# Mutating an antibody Fv against ArdR

The starting design was an antibody Fv of 225 residues, directed at the antirestriction protein ArdR from Gammaproteobacteria. It had no reliably placed position on its target. Every structure and binding effect described here is a computational prediction, not a measurement.

Target sequence: MTNLSETLRTTARKWRNANQDHRGGVVLIWQGAVYGWKDSLRDASDESPGVYAVNETDHIFIAEGGDEYNGAKCWVAAVLEN

Starting design: VH: QVQLQQWGAGLLKPSETLSLTCGVYGESLDVYHWSWVRQPPGKRLEWIGEINYLGITNYHPSLKSRVTISLDMSKNQFSLNLTSVTAADTAVYFCARIDAPYEGAFDPWGQGTLVTVSS VL: DIQMTQSPSFVSASVGDRVTITCRASQGIKKHLAWYQQKPGKAPKLVIYAASNLLSGVPSRFSGSGSGTEFTLTISSLQPEDFATYYCQHVKPPSSFGQGTKLEIK

Antibody residues carry the prefix VH or VL and are numbered sequentially along each chain; unprefixed residues belong to ArdR. Each variant was made from, and compared with, the best design so far, called the parent.

## VH N52R and VL G28L

With VH N52R and VL G28L, the complex was predicted to form less readily. Both mutations added bulk, in CDR-H2 and CDR-L1 respectively, but the pose stayed uncertain, so no contact could explain the decline.

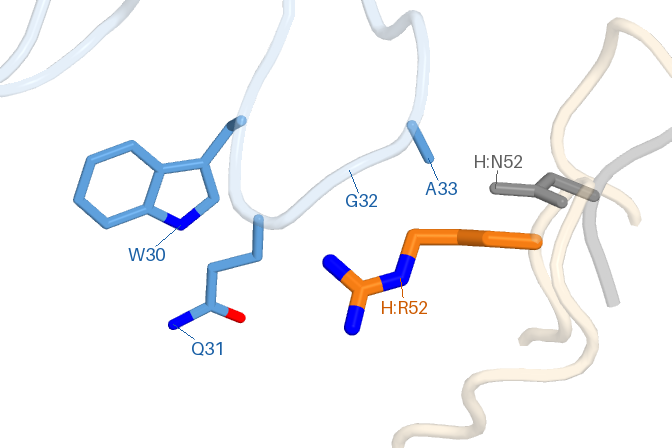
VH N52R near W30, Q31, G32 and A33, with the old side chain gray, the new one orange and target residues blue. In every panel, a dashed line is a polar contact in that particular model; the text goes by what most predictions agree on, which may be fewer bonds.

## VH Y53F and VH A100D

By the model's reckoning, the VH Y53F, VH A100D variant was a weaker binder than the parent. It removed a hydroxyl from CDR-H2 and put a charge into CDR-H3. With no settled pose, neither could be singled out.

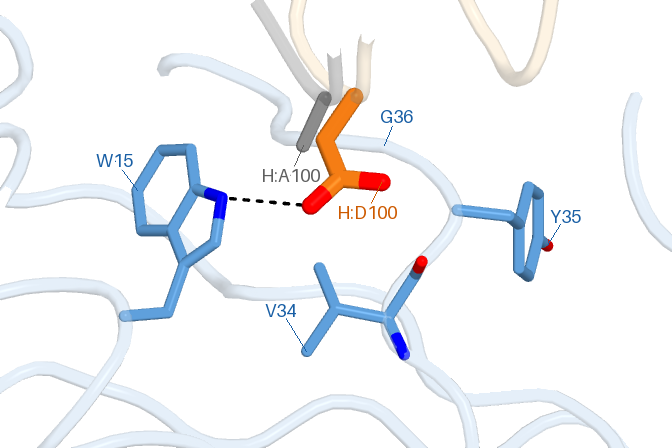
VH A100D near W15, V34, Y35 and G36.

## VL K92G

Introducing VL K92G weakened predicted binding. CDR-L3 lost a long, positive side chain and probably became more flexible, but the placement was too doubtful to show which mattered.

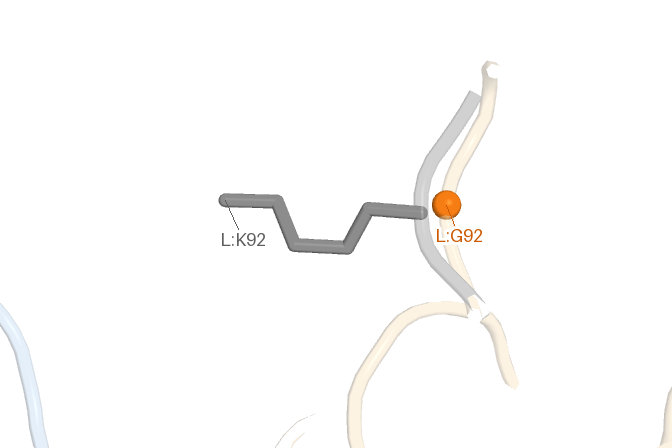
VL K92G, with the old binder laid onto the new pose and no target residue close enough to draw.

## VL H32F

VL H32F was classed as roughly neutral for predicted affinity. Exchanging a polar ring for a nonpolar one in CDR-L1 left the antibody without a defined position, and the parent was retained.

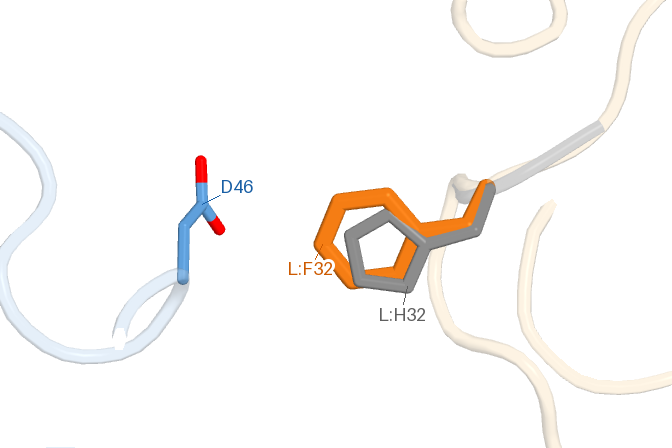
VL H32F near D46, with the old binder laid onto the new pose.

## VH P101T and VL H32V

The modelled interface with VH P101T and VL H32V was likely about as good as the parent's. Two rings gave way to small branched side chains, again without a dependable pose. Neither mutation was kept.

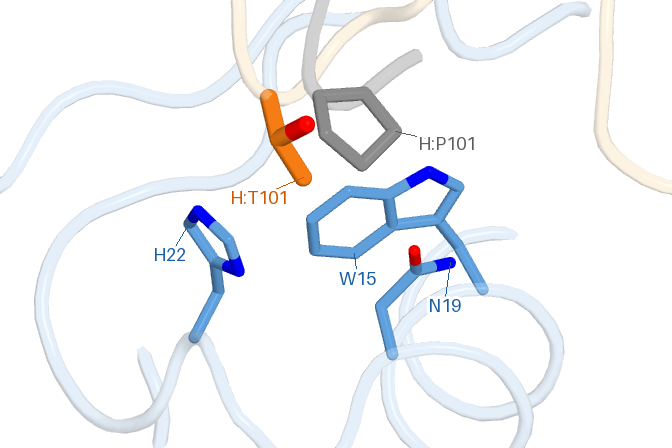
VH P101T near W15, N19 and H22.

## VH D30L and VH Y53D

The model estimated that VH D30L with VH Y53D diminished binding. CDR-H1 lost an acid, while CDR-H2 gained one in place of an aromatic ring. The structure was too uncertain to offer a reason.

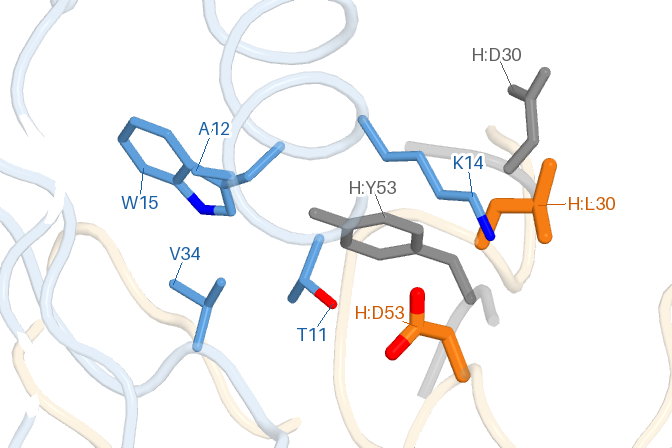
VH D30L and VH Y53D near T11, K14, W15 and V34.

## VH A100Y and VH E103W

With VH A100Y and VH E103W, the complex was expected to form less readily. Two large aromatics may have crowded CDR-H3, although no trustworthy contacts were available to check this.

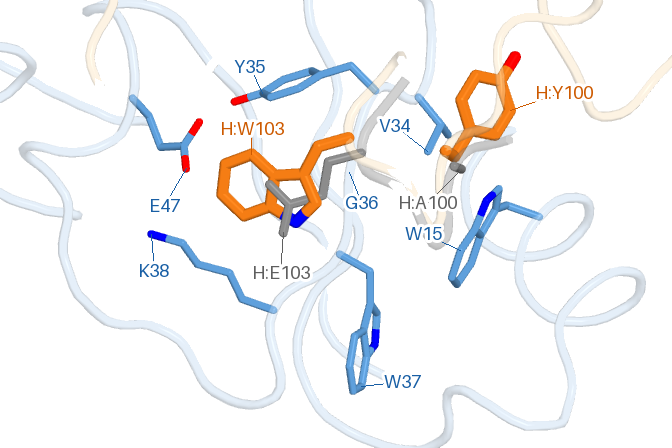
VH A100Y and VH E103W near W15, Y35, W37 and E47.

## VH E103D

By the model's reckoning, VH E103D made a stronger binder, and it became the parent. The mutation kept the charge in CDR-H3 but shortened the side chain by one methylene. A credible pose now emerged, in which VH D103 only grazed Y35. So light a contact suggested that the shorter acid helped the loop fit, more than it gripped the target.

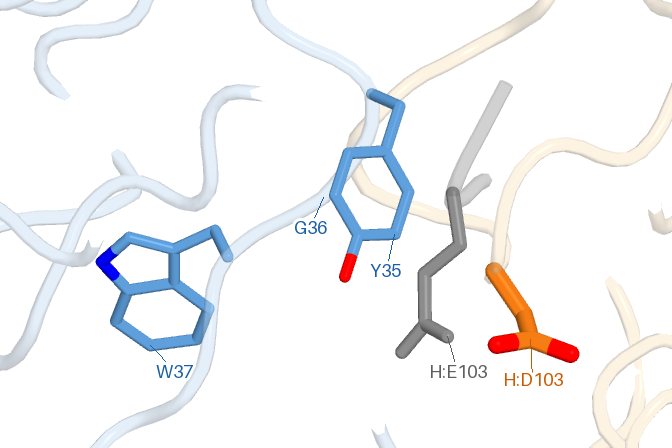
VH E103D near Y35, G36 and W37.

## VH P101A

Introducing VH P101A greatly improved predicted binding, and it was carried forward. Alanine lay against W15 and H22 just as proline had, so removing the ring may have helped by letting the CDR-H3 backbone relax.

Other contacts shifted. VH V31 moved from T11 to A18 and lost its backbone hydrogen bond with V34, whose backbone now bonded to VH H33. VH Y32 left W15, and VL K30 met E47.

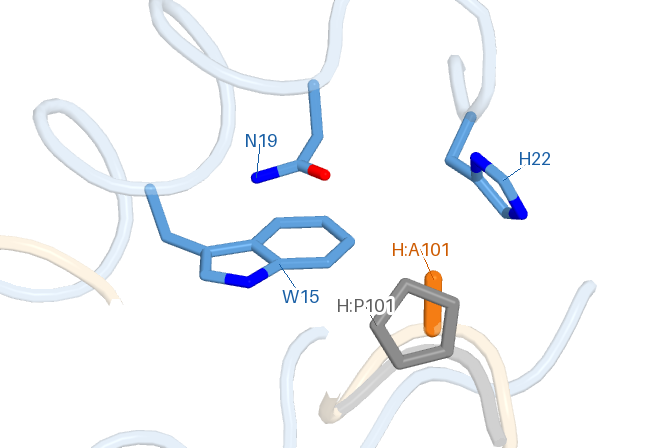
VH P101A near W15, N19 and H22.

## VL K92R and VL P93R

The modelled interface with VL K92R and VL P93R was likely worse than the parent's. VL R92 kept the lysine's packing on Y35 and added a salt bridge to E47, while VL position 93 made no lasting contact as either residue. Meanwhile, the shifts that had accompanied VH P101A were reversed. A new salt bridge thus did not guarantee a better design, and the pair was set aside.

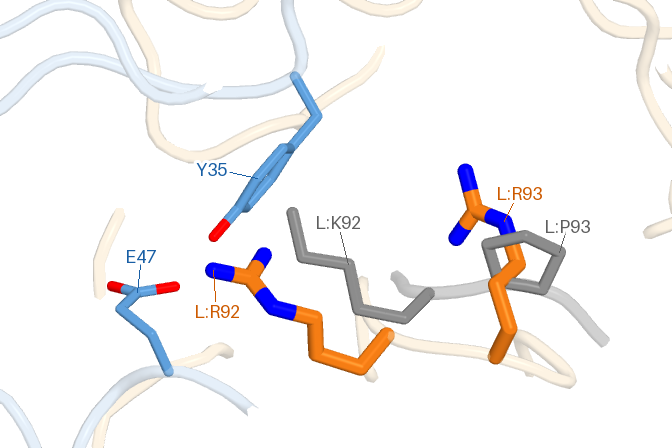
VL K92R and VL P93R near Y35 and E47.

## VH Y32L and VH Y53F

The model estimated that VH Y32L with VH Y53F boosted binding, and this variant became the parent. In CDR-H1, the tyrosine had brushed A18 and N19; the leucine lightly touched W15, A33 and V34. VH F53 stayed against A33 but lacked the tyrosine's hydrogen bond to the V34 backbone.

VH V31 returned from A18 to T11 and regained its backbone bond with V34. VH H33 traded its own bond to V34 for packing on A33, and VH D30 lost its packing on K14. Removing the two hydroxyl-bearing groups' polarity plausibly suited this largely nonpolar patch.

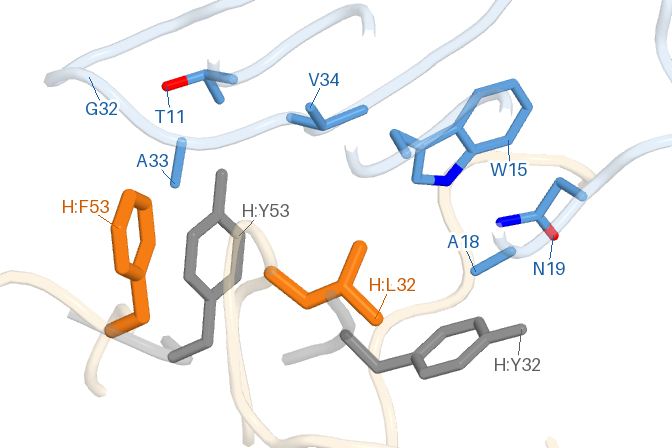
VH Y32L and VH Y53F near T11, W15, A33 and V34.

## VH I56V and VH A100V

With VH I56V and VH A100V, the complex was predicted to form far less readily. In the parent, VH I56 rested on Q31, while VH A100 nestled among W15, V34, Y35 and G36 and made a backbone hydrogen bond with W37. The variant had no reliable pose. Valine may have been too bulky for the alanine's niche, consistent with the earlier aspartate and tyrosine variants, but each carried a second mutation.

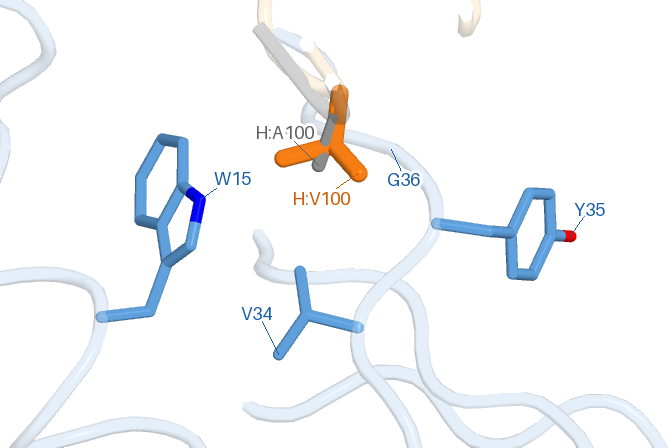
VH A100V near W15, V34, Y35 and G36.

## VH F53Y

By the model's reckoning, the VH F53Y variant was a weaker binder. The ring still packed on A33, and the tyrosine added a hydrogen bond to the G32 backbone, but VH N58 lost its bond to Q31. Accommodating the hydroxyl may have nudged CDR-H2 out of place. Phenylalanine was retained.

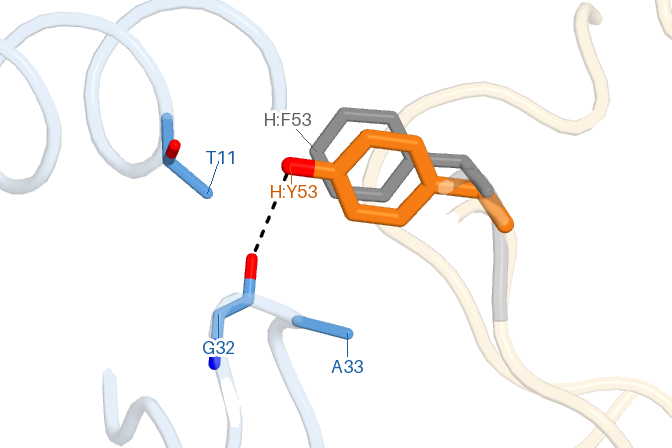
VH F53Y near T11, G32 and A33.

## VH H33N

Introducing VH H33N weakened predicted binding. The CDR-H1 histidine had packed on A33 and Y35, whereas asparagine scarcely reached A33. The VH V31 backbone bond to V34 disappeared, as did the contacts of VH N52 and VH I56 with Q31, although VL K92 gained a bond to the Y35 backbone. The ring seemed to brace both neighboring VH loops against the target, and it stayed.

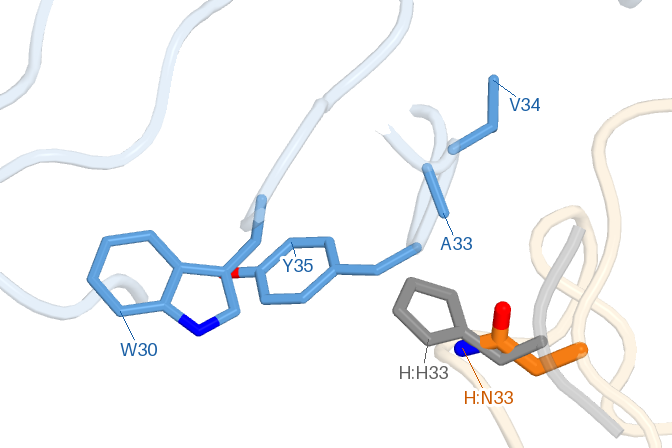
VH H33N near W30, A33, V34 and Y35.

## VL K92R and VL P93R with VH L32 and VH F53

On this parent, VL K92R with VL P93R was classed as enhancing predicted affinity, and both were kept. As before, VL R92 lay on Y35 and paired with E47, while VL R93 found no stable partner. This time VH H33 gained a hydrogen bond to the W30 backbone, and the VH A101 backbone gained one to H22. Bonds from VL Q27 to Y69 and from VL K30 to the E68 backbone were lost.

The same pair had fared worse alongside VH Y32 and VH Y53, so its value depended on the other chain.

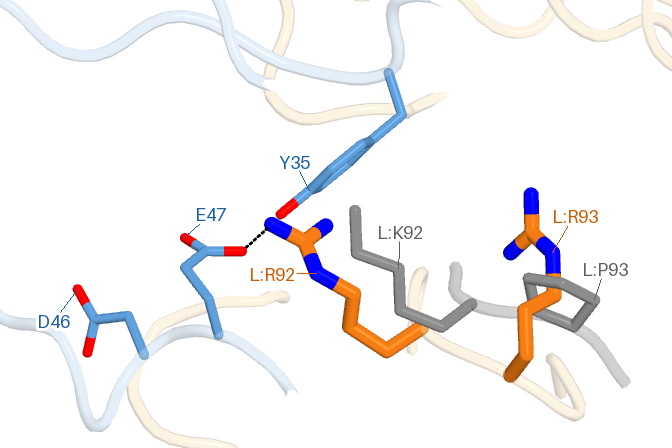
VL K92R and VL P93R near Y35, D46 and E47.

## VH G104R and VL R92F

The modelled interface with VH G104R and VL R92F was likely worse, and the parent stood. In CDR-H3, arginine packed on Y35, which glycine had only skimmed. VL F92, however, held neither Y35 nor E47. Hydrogen bonds from VH H33 to W30, VH N58 to Q31 and VL H32 to D46 also vanished. Losing the charge beside E47 was a plausible cost, though the two mutations were not separated.

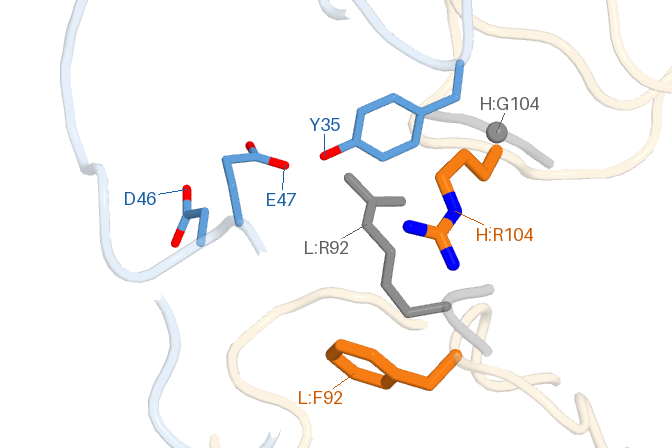
VH G104R and VL R92F near Y35, D46 and E47.

## VH L32Y and VH D103E

The model estimated that VH L32Y with VH D103E sharply diminished binding, so both were rejected. The tyrosine pressed on W15, where leucine had made only light contact, and the longer acid grazed W37 as well as Y35. Further away, VH N58 lost Q31, VL K30 lost its packing on S45, and VL R92 came off Y35.

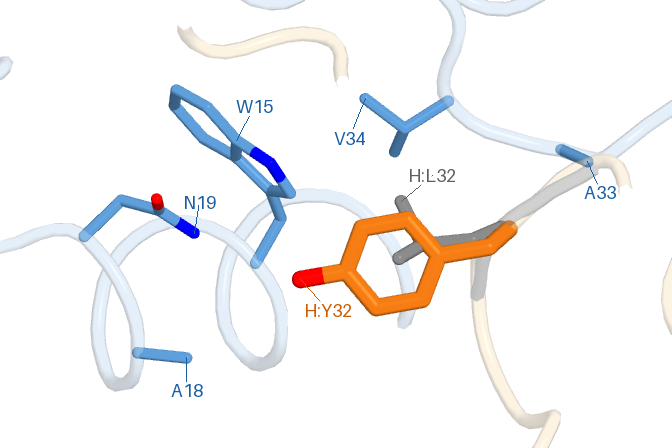
VH L32Y near W15, A18, N19, A33 and V34.

## VH L32Y

With VH L32Y alone, the complex was predicted to form far less readily, so this reversion sufficed for a large loss. The tyrosine again packed on W15. VH H33 gained packing on W30, and VL K30 gained a hydrogen bond to S45 and a salt bridge to D46. However, the bonds from VH N58 to Q31 and VL H32 to the D46 backbone broke. The larger ring may have tilted the antibody, though the contacts did not explain the size of the drop.

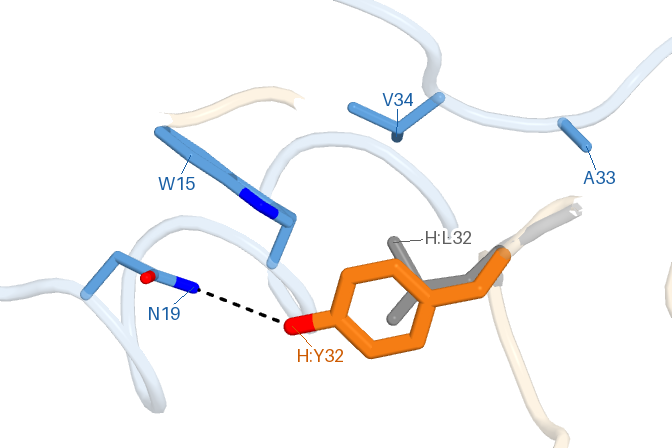
VH L32Y near W15, N19, A33 and V34.

## The resulting design

The best design carried VH Y32L, VH Y53F, VH P101A, VH E103D, VL K92R and VL P93R. It was predicted to bind far better than the start, with a confidently modelled interface.

Final design: VH: QVQLQQWGAGLLKPSETLSLTCGVYGESLDVLHWSWVRQPPGKRLEWIGEINFLGITNYHPSLKSRVTISLDMSKNQFSLNLTSVTAADTAVYFCARIDAAYDGAFDPWGQGTLVTVSS VL: DIQMTQSPSFVSASVGDRVTITCRASQGIKKHLAWYQQKPGKAPKLVIYAASNLLSGVPSRFSGSGSGTEFTLTISSLQPEDFATYYCQHVRRPSSFGQGTKLEIK

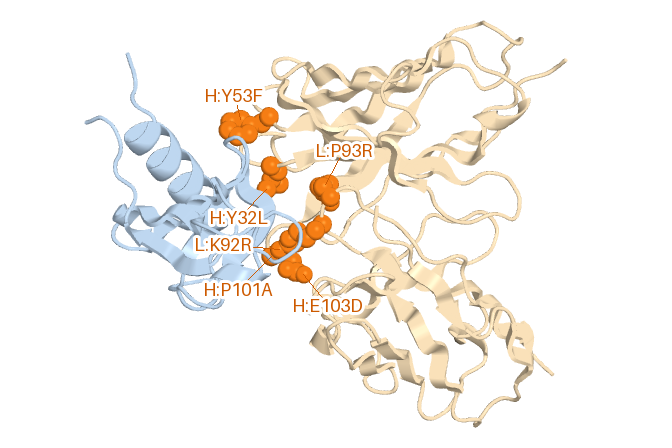
The whole final complex, with ArdR pale blue, the antibody pale orange and side chains that differ from the start as orange spheres.

## What ArdR wants from a binder

The predictions favored close fit along W30 to G36 and the helix bearing T11, K14 and W15. VH V31 packed on that helix and paired its backbone with V34, while VH D30 formed a salt bridge with K14. The VH H33 ring lay on A33 and Y35 and bonded to the target's backbone. In CDR-H2, VH F53 and VH L54 covered T11, G32 and A33, while VH N52, VH I56 and VH N58 held Q31.

In CDR-H3, the predictions favored small residues: alanine at VH 100 against W15 and V34 to G36, alanine at VH 101 against H22, and aspartate at VH 103. At the acidic edge, VL K30 and VL H32 engaged S45 and D46, and VL Q27 rested on Y69. Arginine at VL 92 bridged Y35 and E47, though it helped only in a variant that also had VL R93, VH L32 and VH F53.

The predictions disfavored tyrosine at VH 32 and VH 53, asparagine at VH 33, proline at VH 101 and glycine at VL 92. Larger side chains at VH 100 also looked unfavorable, although they were tested only in pairs. Several variants added a hydrogen bond or salt bridge and still fared worse, so a new contact was best judged together with what it displaced.